# Antibody substitutions at a tyrosine-centred site on a CdiI immunity protein

A loop tyrosine, flanked by an arginine and an aspartate, marks this site on a CdiI immunity protein domain-containing protein from Hyphomicrobiales. The binder is an antibody Fv, numbered sequentially along each chain. All structures, and all judgements of whether binding rises, falls or holds, are computed rather than measured.

Target sequence: MSEADDLFELDQLIRAYLHQDMELEAASVPEAIGRYARLNDERTKASLAAAMDLFLHRFHNDLHAEFARRYRYDFMPDELGLDVPGFFQMVRAILADPAAYRRYETGGRAAHG

Starting heavy and light chains: VH: QVQLVQSGAEVKKPGASVKVSCRASGYNIRRLVIHWVRQAPGQGLEWMGWSYERYGETNYTQKFQGRVTLTTDTSINTAYMELSRLRPDDTAVYYCARLQRLTVFSYGLEPWGQGTLVTVSS VL: QSVLTQPPSASGSPGQSVTISCTGTSNDDGDYIPDSWYQHHPGKAPKLMIYEVNKRPSGVPDRFSGSKSGNTASLTVSGLQAEDEADYYCNSMRNGDNSVFGGGTKLTVL

Modelled complex:
Amino acid sequence: MSEADDLFELDQLIRAYLHQDMELEAASVPEAIGRYARLNDERTKASLAAAMDLFLHRFHNDLHAEFARRYRYDFMPDELGLDVPGFFQMVRAILADPAAYRRYETGGRAAHG
Amino acid sequence: QVQLVQSGAEVKKPGASVKVSCRASGYNIRRLVIHWVRQAPGQGLEWMGWSYERYGETNYTQKFQGRVTLTTDTSINTAYMELSRLRPDDTAVYYCARLQRLTVFSYGLEPWGQGTLVTVSS
Amino acid sequence: QSVLTQPPSASGSPGQSVTISCTGTSNDDGDYIPDSWYQHHPGKAPKLMIYEVNKRPSGVPDRFSGSKSGNTASLTVSGLQAEDEADYYCNSMRNGDNSVFGGGTKLTVL
């Protein structure tokens, strides 16, 4: 089993919803995650949660570097002032309650740009 | 849509430097990975390097280390390629191009600037 | 110089098909597997014609097709037209980092 298969749904979130052209479809990263949550079924969202857990476990000594190796040309959590675990926690919160995304959009977040 | 518009043609003497600009529209250039590629007369496309202002990163082929400098001025949304100690064989058309995510699995260079002819002659 | 090897030229008559090959090799930076093709008319910007071995961007005619066998990619241009006369470059781009072009193939339409 390749690493790409194990982390497929994380790749889908970052590369398909949060990439450079995201602003054509969503006004913010939290809103794009909310869009993901509405467009995907519960099985897919569970697979994303599992992929995030796997990432944290597999790369626990190297989270930033591995996230950057995979996604630096698409999206990095530092746009939001978050590290990888904090970003994954935000993703989980929005998956559980899509209306919560607005809490992460404003209020002095470092993603101003 | 992202568009890249380059500065006009330049004529330089050997030993001089040239600075080619690449202005982006449609996106903040800070978030773009800009590649530079040249083509000398009768030669193929030659990749030179890239810059990524978001992290202050550059990468050059070994051939151009020490002579090429890639910079970005985000206030005017413009990337620059400067080539120093010019030689006649640096005569070429110089292109900028954006690294574009095409699918979950791939990137490509799209769009490209229109090209800038740099002629080095005495 | 290039770790992607192409024939320097190819030719065909209008309406015919031509196939251009591109073979990758290894160097100190790793293996180079060609996966994309660019068309370049002199005086214009290069244009992406094929990516992911066999996919076409929007606006590229379906008479352009790609394939791969091992470390050799092929671009096939069928139904040749005069405007297909151009230089064609294969490319390999690992994770968007290092890009490398083949030496190029000049396609002449007779």

Each mutant is built on and compared with the parent sequence, the best design up to that point.

## 1. Heavy 27, 52, 98 and 99

The heavy substitutions are Y to H at position 27, Y to R at 52, R to L at 98 and L to K at 99. Heavy Y27 and R98 bond to target Q20 and D21, while heavy Y52 and L99 lie against target Y73.

The mutant is predicted to associate far less readily than the parent. No reliable pose emerges. Losing a salt bridge and crowding positive charge near target R72 could both contribute.

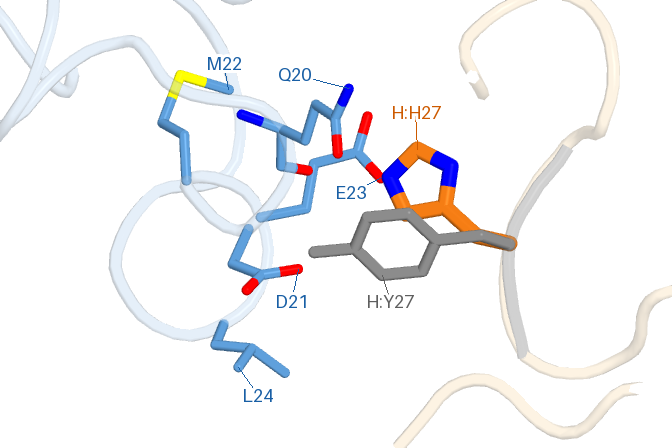
Heavy Y to H at position 27, overlaid on the parent pose near target Q20, D21 and E23, with the old side chain gray, the new orange and target residues blue. In every panel, a dashed line is a polar contact in that particular model; only those that persist from model to model count as bonds in the text.

## 2. Heavy 101

The substitution is R to L at heavy position 101. The arginine pairs with target D74 and rests against target R15 despite their like charges.

The predicted grip is much looser, and the complex cannot be modelled with confidence. The salt bridge to D74 probably outweighs any repulsion from R15.

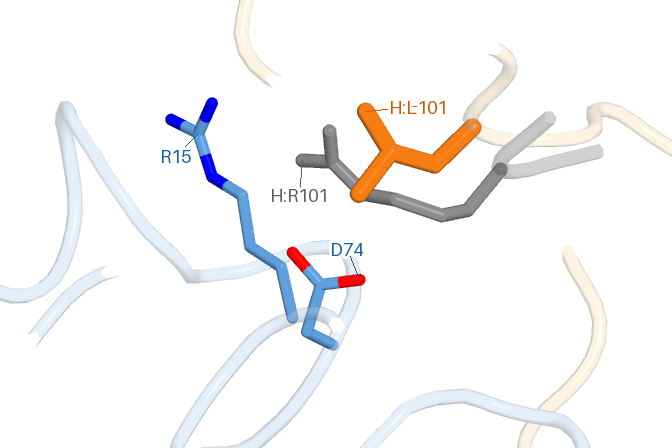
Heavy R to L at position 101, with target R15 and D74.

## 3. Heavy 32, 54, 55 and 99

The heavy chain takes L to I at position 32, R to S at 54, Y to W at 55 and L to E at 99. In that order, the old residues graze target Q20, pair with E79, contact M76 and D78, and lean on Y73.

Together these severely impair predicted binding, leaving no dependable pose. Removing a cation and adding an anion plausibly suits this acidic surface poorly, though no single cause is isolated.

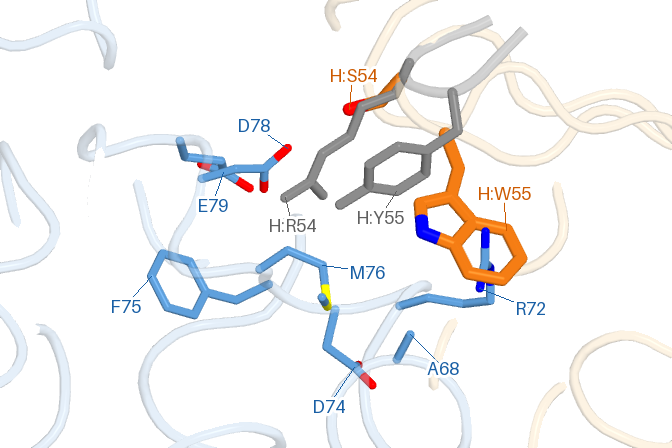
Heavy Y to W at position 55 and R to S at 54, overlaid on the parent pose near target M76, D78 and E79.

## 4. Heavy 107

Y becomes L at heavy position 107. The tyrosine packs against target Y73 and hydrogen-bonds to target D74.

Predicted binding is better than the parent's, and the substitution is carried forward. Leucine only brushes Y73, but heavy W50 now meets that ring, heavy Y55 bonds to the target M76 backbone, and heavy F105 reaches target F8. The smaller side chain may let neighbouring loops settle closer.

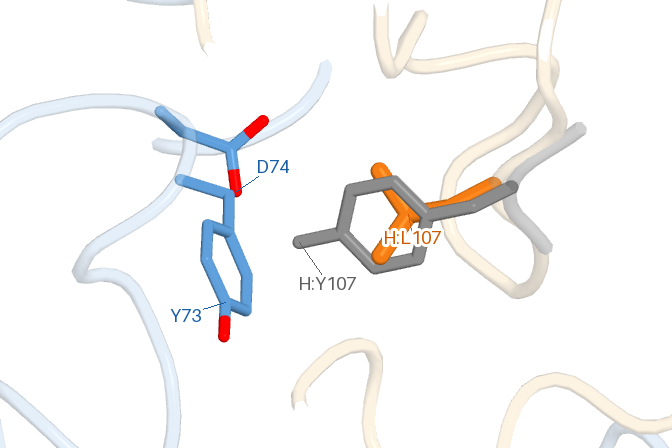
Heavy Y to L at position 107, with target Y73 and D74.

## 5. Heavy 54

The substitution is R to Y at heavy position 54. The arginine forms a salt bridge with target E79 and bonds to the target D74 backbone.

The mutant is expected to associate about as readily as the parent, which is retained. Tyrosine hydrogen-bonds to target D78 and heavy Y55 gains target R72, perhaps offsetting the lost ion pair.

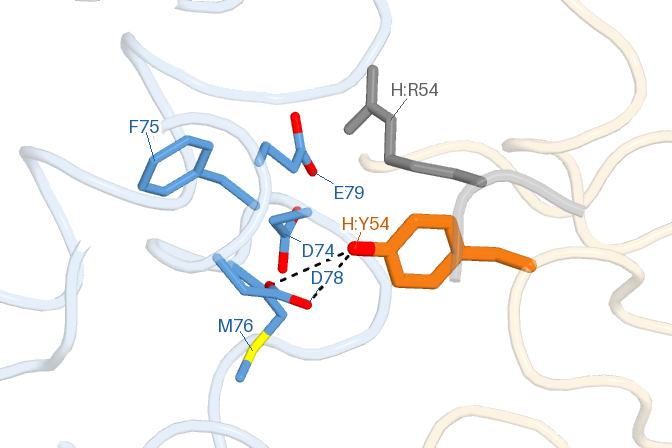
Heavy R to Y at position 54, with target D74, D78 and E79.

## 6. Heavy 52

Y becomes F at heavy position 52, where the parent residue bonds to the target R72 backbone and lies against target Y73.

The modelled grip is essentially unchanged, so the parent stands. Phenylalanine packs against both R72 and Y73, suggesting that the ring matters more than the hydroxyl.

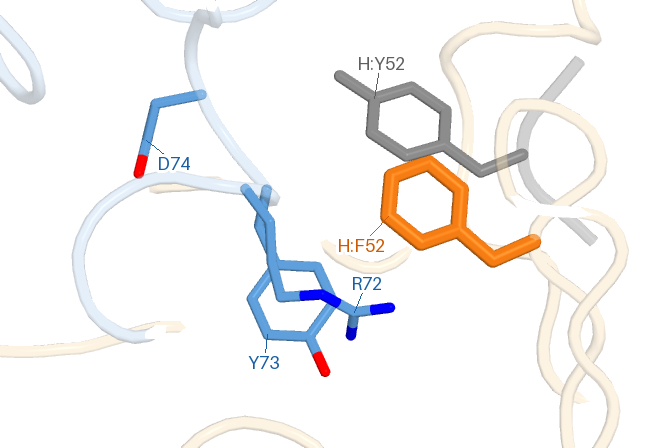
Heavy Y to F at position 52, with target R72 and Y73.

## 7. Light 95

The substitution is N to V at light position 95. The asparagine makes only glancing contact with target Y73.

This impairs predicted binding and is dropped. Valine packs against Y73, but that residue loses its hydrogen bond to light D97 and its contact with heavy W50. The branched side chain may disturb a better arrangement around the ring.

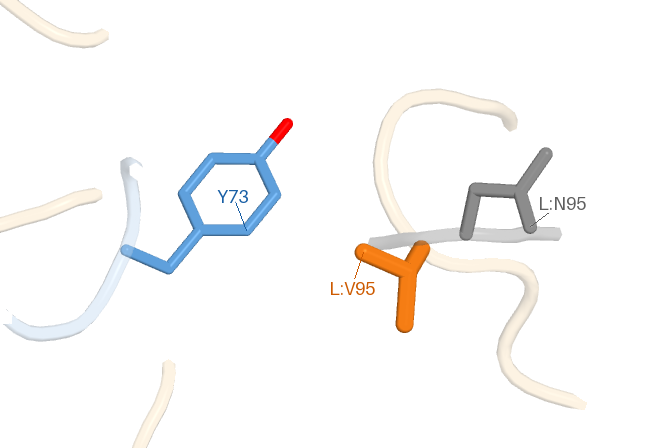
Light N to V at position 95, with target Y73.

## 8. Heavy 50

W becomes Y at heavy position 50, where the tryptophan rests against target Y73.

Computed binding is on par with the parent's, and the substitution is not kept. Tyrosine preserves the packing and hydrogen-bonds to Y73, while light D97 loses its bond there. One polar partner apparently replaces another.

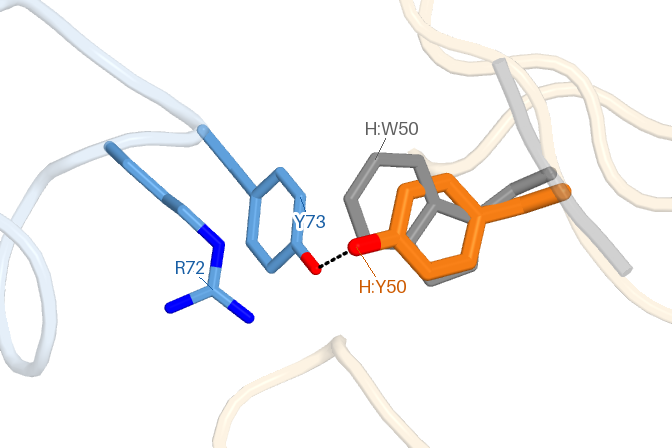
Heavy W to Y at position 50, with target R72 and Y73.

## 9. Heavy 27

The substitution is Y to F at heavy position 27, which in this parent lies against target D21.

The mutant is predicted to associate about as readily, leaving the parent in place. Phenylalanine keeps D21 and reaches target L24, while heavy W50 loses target Y73. The hydroxyl seems dispensable here.

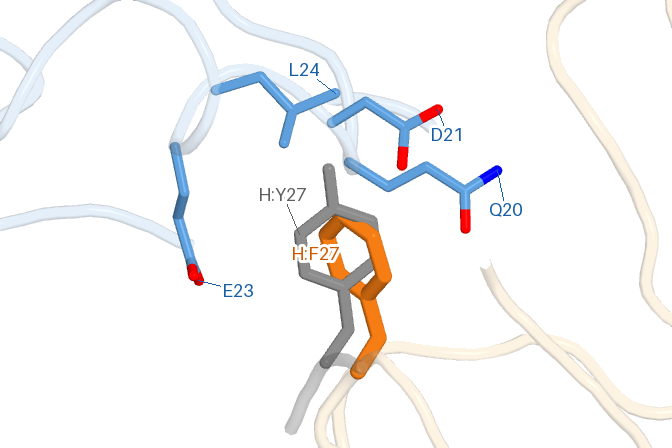
Heavy Y to F at position 27, with target D21 and L24.

## 10. Heavy 31, 52 and 55, and light 97

The heavy chain takes R to K at position 31 and Y to F at both 52 and 55; the light chain takes D to E at 97. Heavy R31 pairs with target E23, heavy Y52 contacts target R72 and Y73, and heavy Y55 contacts target M76. Light D97 bonds to target R72 and Y73.

The predicted grip is tighter, and this mutant becomes the parent. Heavy K31 pairs with target E79, heavy F52 packs against target R72 and Y73, and heavy F55 covers target A68, R72 and M76. Light E97 keeps only the Y73 bond. Broader nonpolar packing and the relocated salt bridge may help. F52 alone made little difference, and the others are not tested separately.

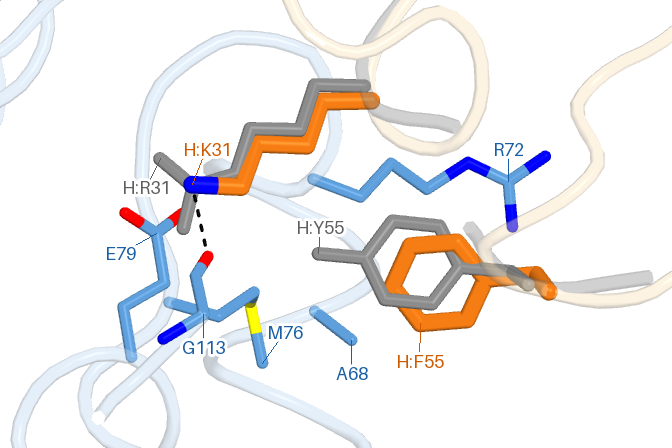
Heavy Y to F at position 55 and R to K at 31, with the old binder overlaid on the new pose near target A68, R72, M76 and E79.

## 11. Heavy 57 and 98

The heavy substitutions are E to W at position 57 and R to D at 98. Heavy E57 pairs with target R72; heavy R98 pairs with target D21 and bonds to target Q20.

These greatly impair predicted binding, and no trustworthy pose results. Both salt bridges become impossible, and the new aspartate would probably repel D21.

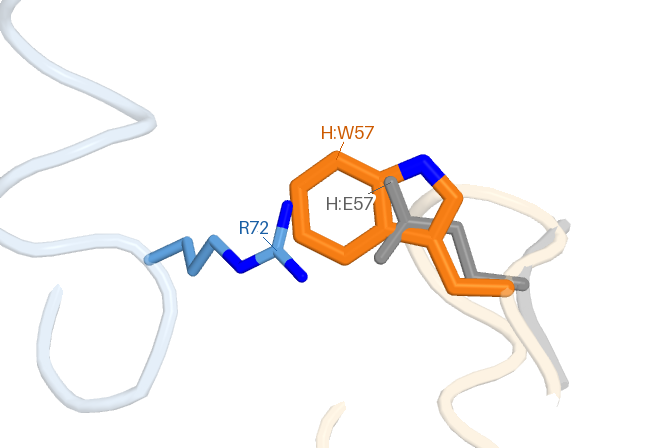
Heavy E to W at position 57, overlaid on the parent pose near target R72.

## 12. Heavy 27, 32, 98 and 101

The heavy chain takes Y to L at position 27, L to F at 32, R to K at 98 and R to N at 101. Heavy Y27, L32 and R98 all meet target Q20, with R98 also pairing with target D21. Heavy R101 contacts target R15, H19 and D74.

Predicted binding is far worse than the parent's, with the pose unresolved. Losing R101 may suffice, as in mutant 2, so lysine at 98 cannot be judged separately.

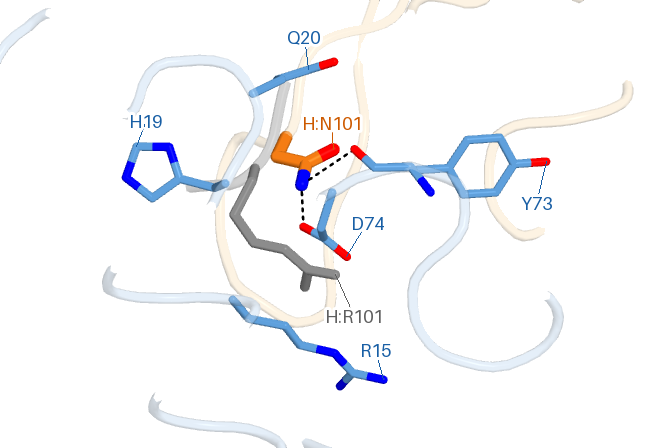
Heavy R to N at position 101, with target R15, H19 and D74.

## 13. Heavy 31, 54, 99 and 104

The heavy substitutions are K to H at position 31, R to V at 54, L to M at 99 and V to S at 104. Heavy K31 and R54 pair with target E79, heavy L99 touches target Y73, and heavy V104 lies against target D11, Q12 and R15.

The mutant is predicted to associate far less readily. The pose shifts: heavy H31 and M99 still pack against E79 and Y73 respectively, but heavy V54 and S104 scarcely reach the target. Lost charge pairing and reduced helix packing may both count.

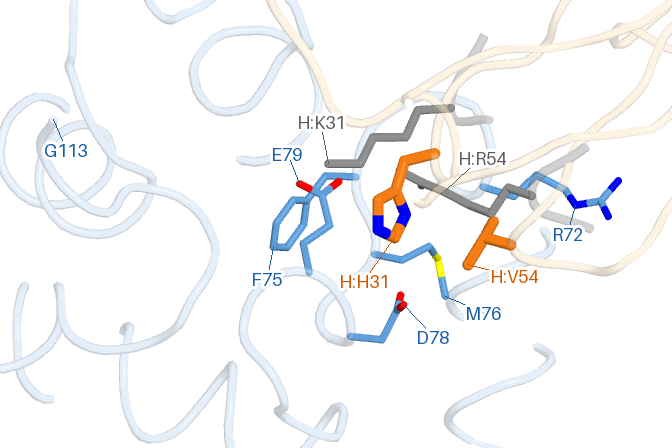
Heavy K to H at position 31 and R to V at 54, with target M76, D78 and E79.

## 14. Heavy 57 and 98

E becomes S at heavy position 57 and R becomes G at heavy 98, replacing the partners of target R72 and D21.

The modelled grip is much looser. Neither new residue holds a steady contact, and the binder shifts. Since small replacements also fare badly, the missing salt bridges are a likelier explanation than crowding.

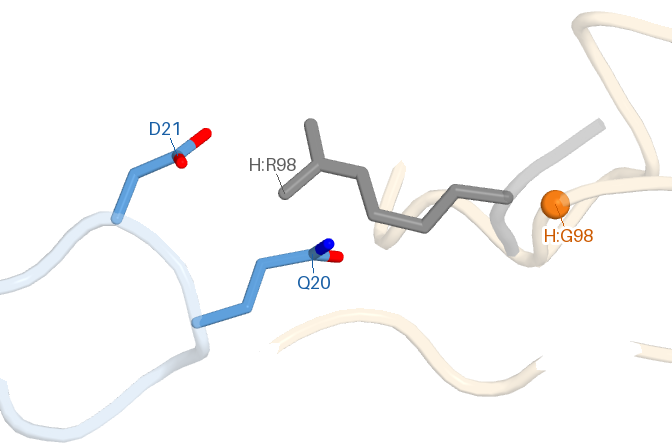
Heavy R to G at position 98, with target Q20 and D21.

## 15. Heavy 100 and 103

The heavy substitutions are Q to R at position 100 and T to S at 103. The glutamine hydrogen-bonds to target D21; the threonine has no lasting target contact.

The pair improves predicted binding and is carried forward. Heavy R100 forms a salt bridge with D21, while heavy S103 stays uninvolved. The added ion pair is a plausible cause, although an indirect effect of serine cannot be excluded.

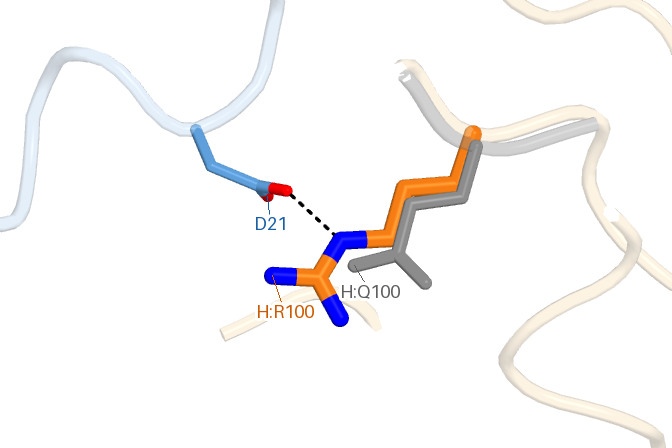
Heavy Q to R at position 100, with target D21.

## 16. Heavy 100 and 101

The heavy chain takes R to S at position 100 and R to K at 101. Heavy R100 pairs with target D21; heavy R101 pairs with target D74 and rests against target R15 and H19.

Predicted binding is far worse, and the parent is retained. Serine merely grazes target Q20. Lysine keeps the D74 salt bridge but loses the R15 and H19 packing, and heavy R98 releases Q20. Arginine's broad, flat end may matter beyond its charge, though the substitutions are not separated.

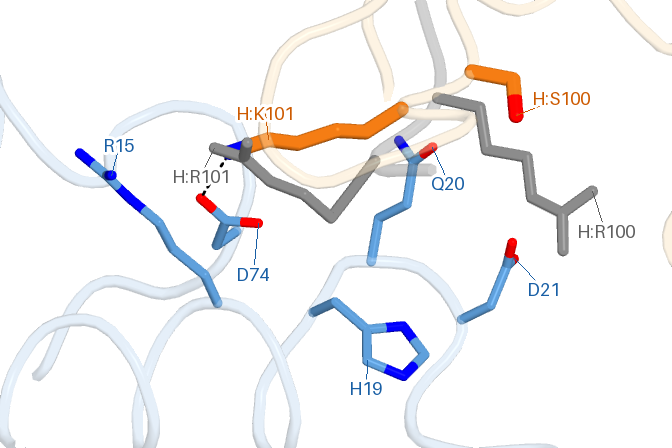
Heavy R to K at position 101 and R to S at 100, with target R15, H19, D21 and D74.

## Resulting design and preferences of the target

Mutant 15 is the best overall and is predicted to bind far better than the start, with a confidently modelled interface. It carries heavy K31, F52, F55, R100, S103 and L107, and light E97.

Its sequence: VH: QVQLVQSGAEVKKPGASVKVSCRASGYNIRKLVIHWVRQAPGQGLEWMGWSFERFGETNYTQKFQGRVTLTTDTSINTAYMELSRLRPDDTAVYYCARLRRLSVFSLGLEPWGQGTLVTVSS VL: QSVLTQPPSASGSPGQSVTISCTGTSNDDGDYIPDSWYQHHPGKAPKLMIYEVNKRPSGVPDRFSGSKSGNTASLTVSGLQAEDEADYYCNSMRNGENSVFGGGTKLTVL

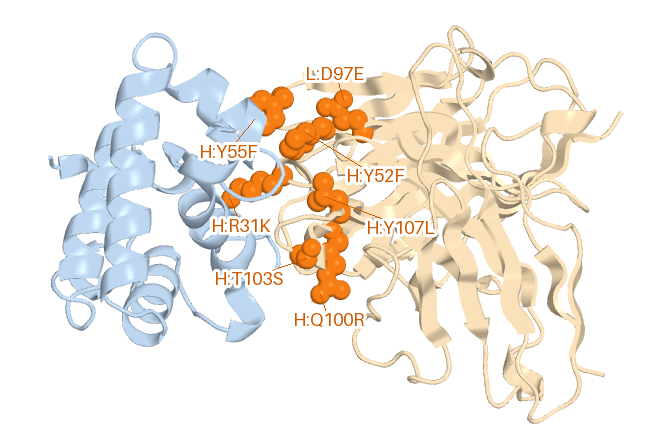
The whole final complex, with the target pale blue, the binder pale orange and side chains differing from the start as orange spheres.

The predictions favor complementary charges around a nonpolar cradle for target Y73. Heavy R101 pairs with target D74, heavy R98 and R100 with target D21, heavy K31 and R54 with target E79, and heavy E57 with target R72. Only R101 is shown to be important by a single substitution, and position 54 tolerates tyrosine.

Around target Y73, the models favor hydrophobic heavy V33, F52 and L99, leucine over tyrosine at heavy 107, and a hydrogen-bonding carboxylate at light 97. Aromatic rings suit heavy 27, 52 and 55 without needing hydroxyls, and heavy V104 supplies packing against the target helix at Q12 and R15.

The predictions argue against replacing heavy R101, removing the charges at heavy 57 and 98 together, introducing acids at heavy 98 or 99 (tested only in combinations), and placing valine at light 95.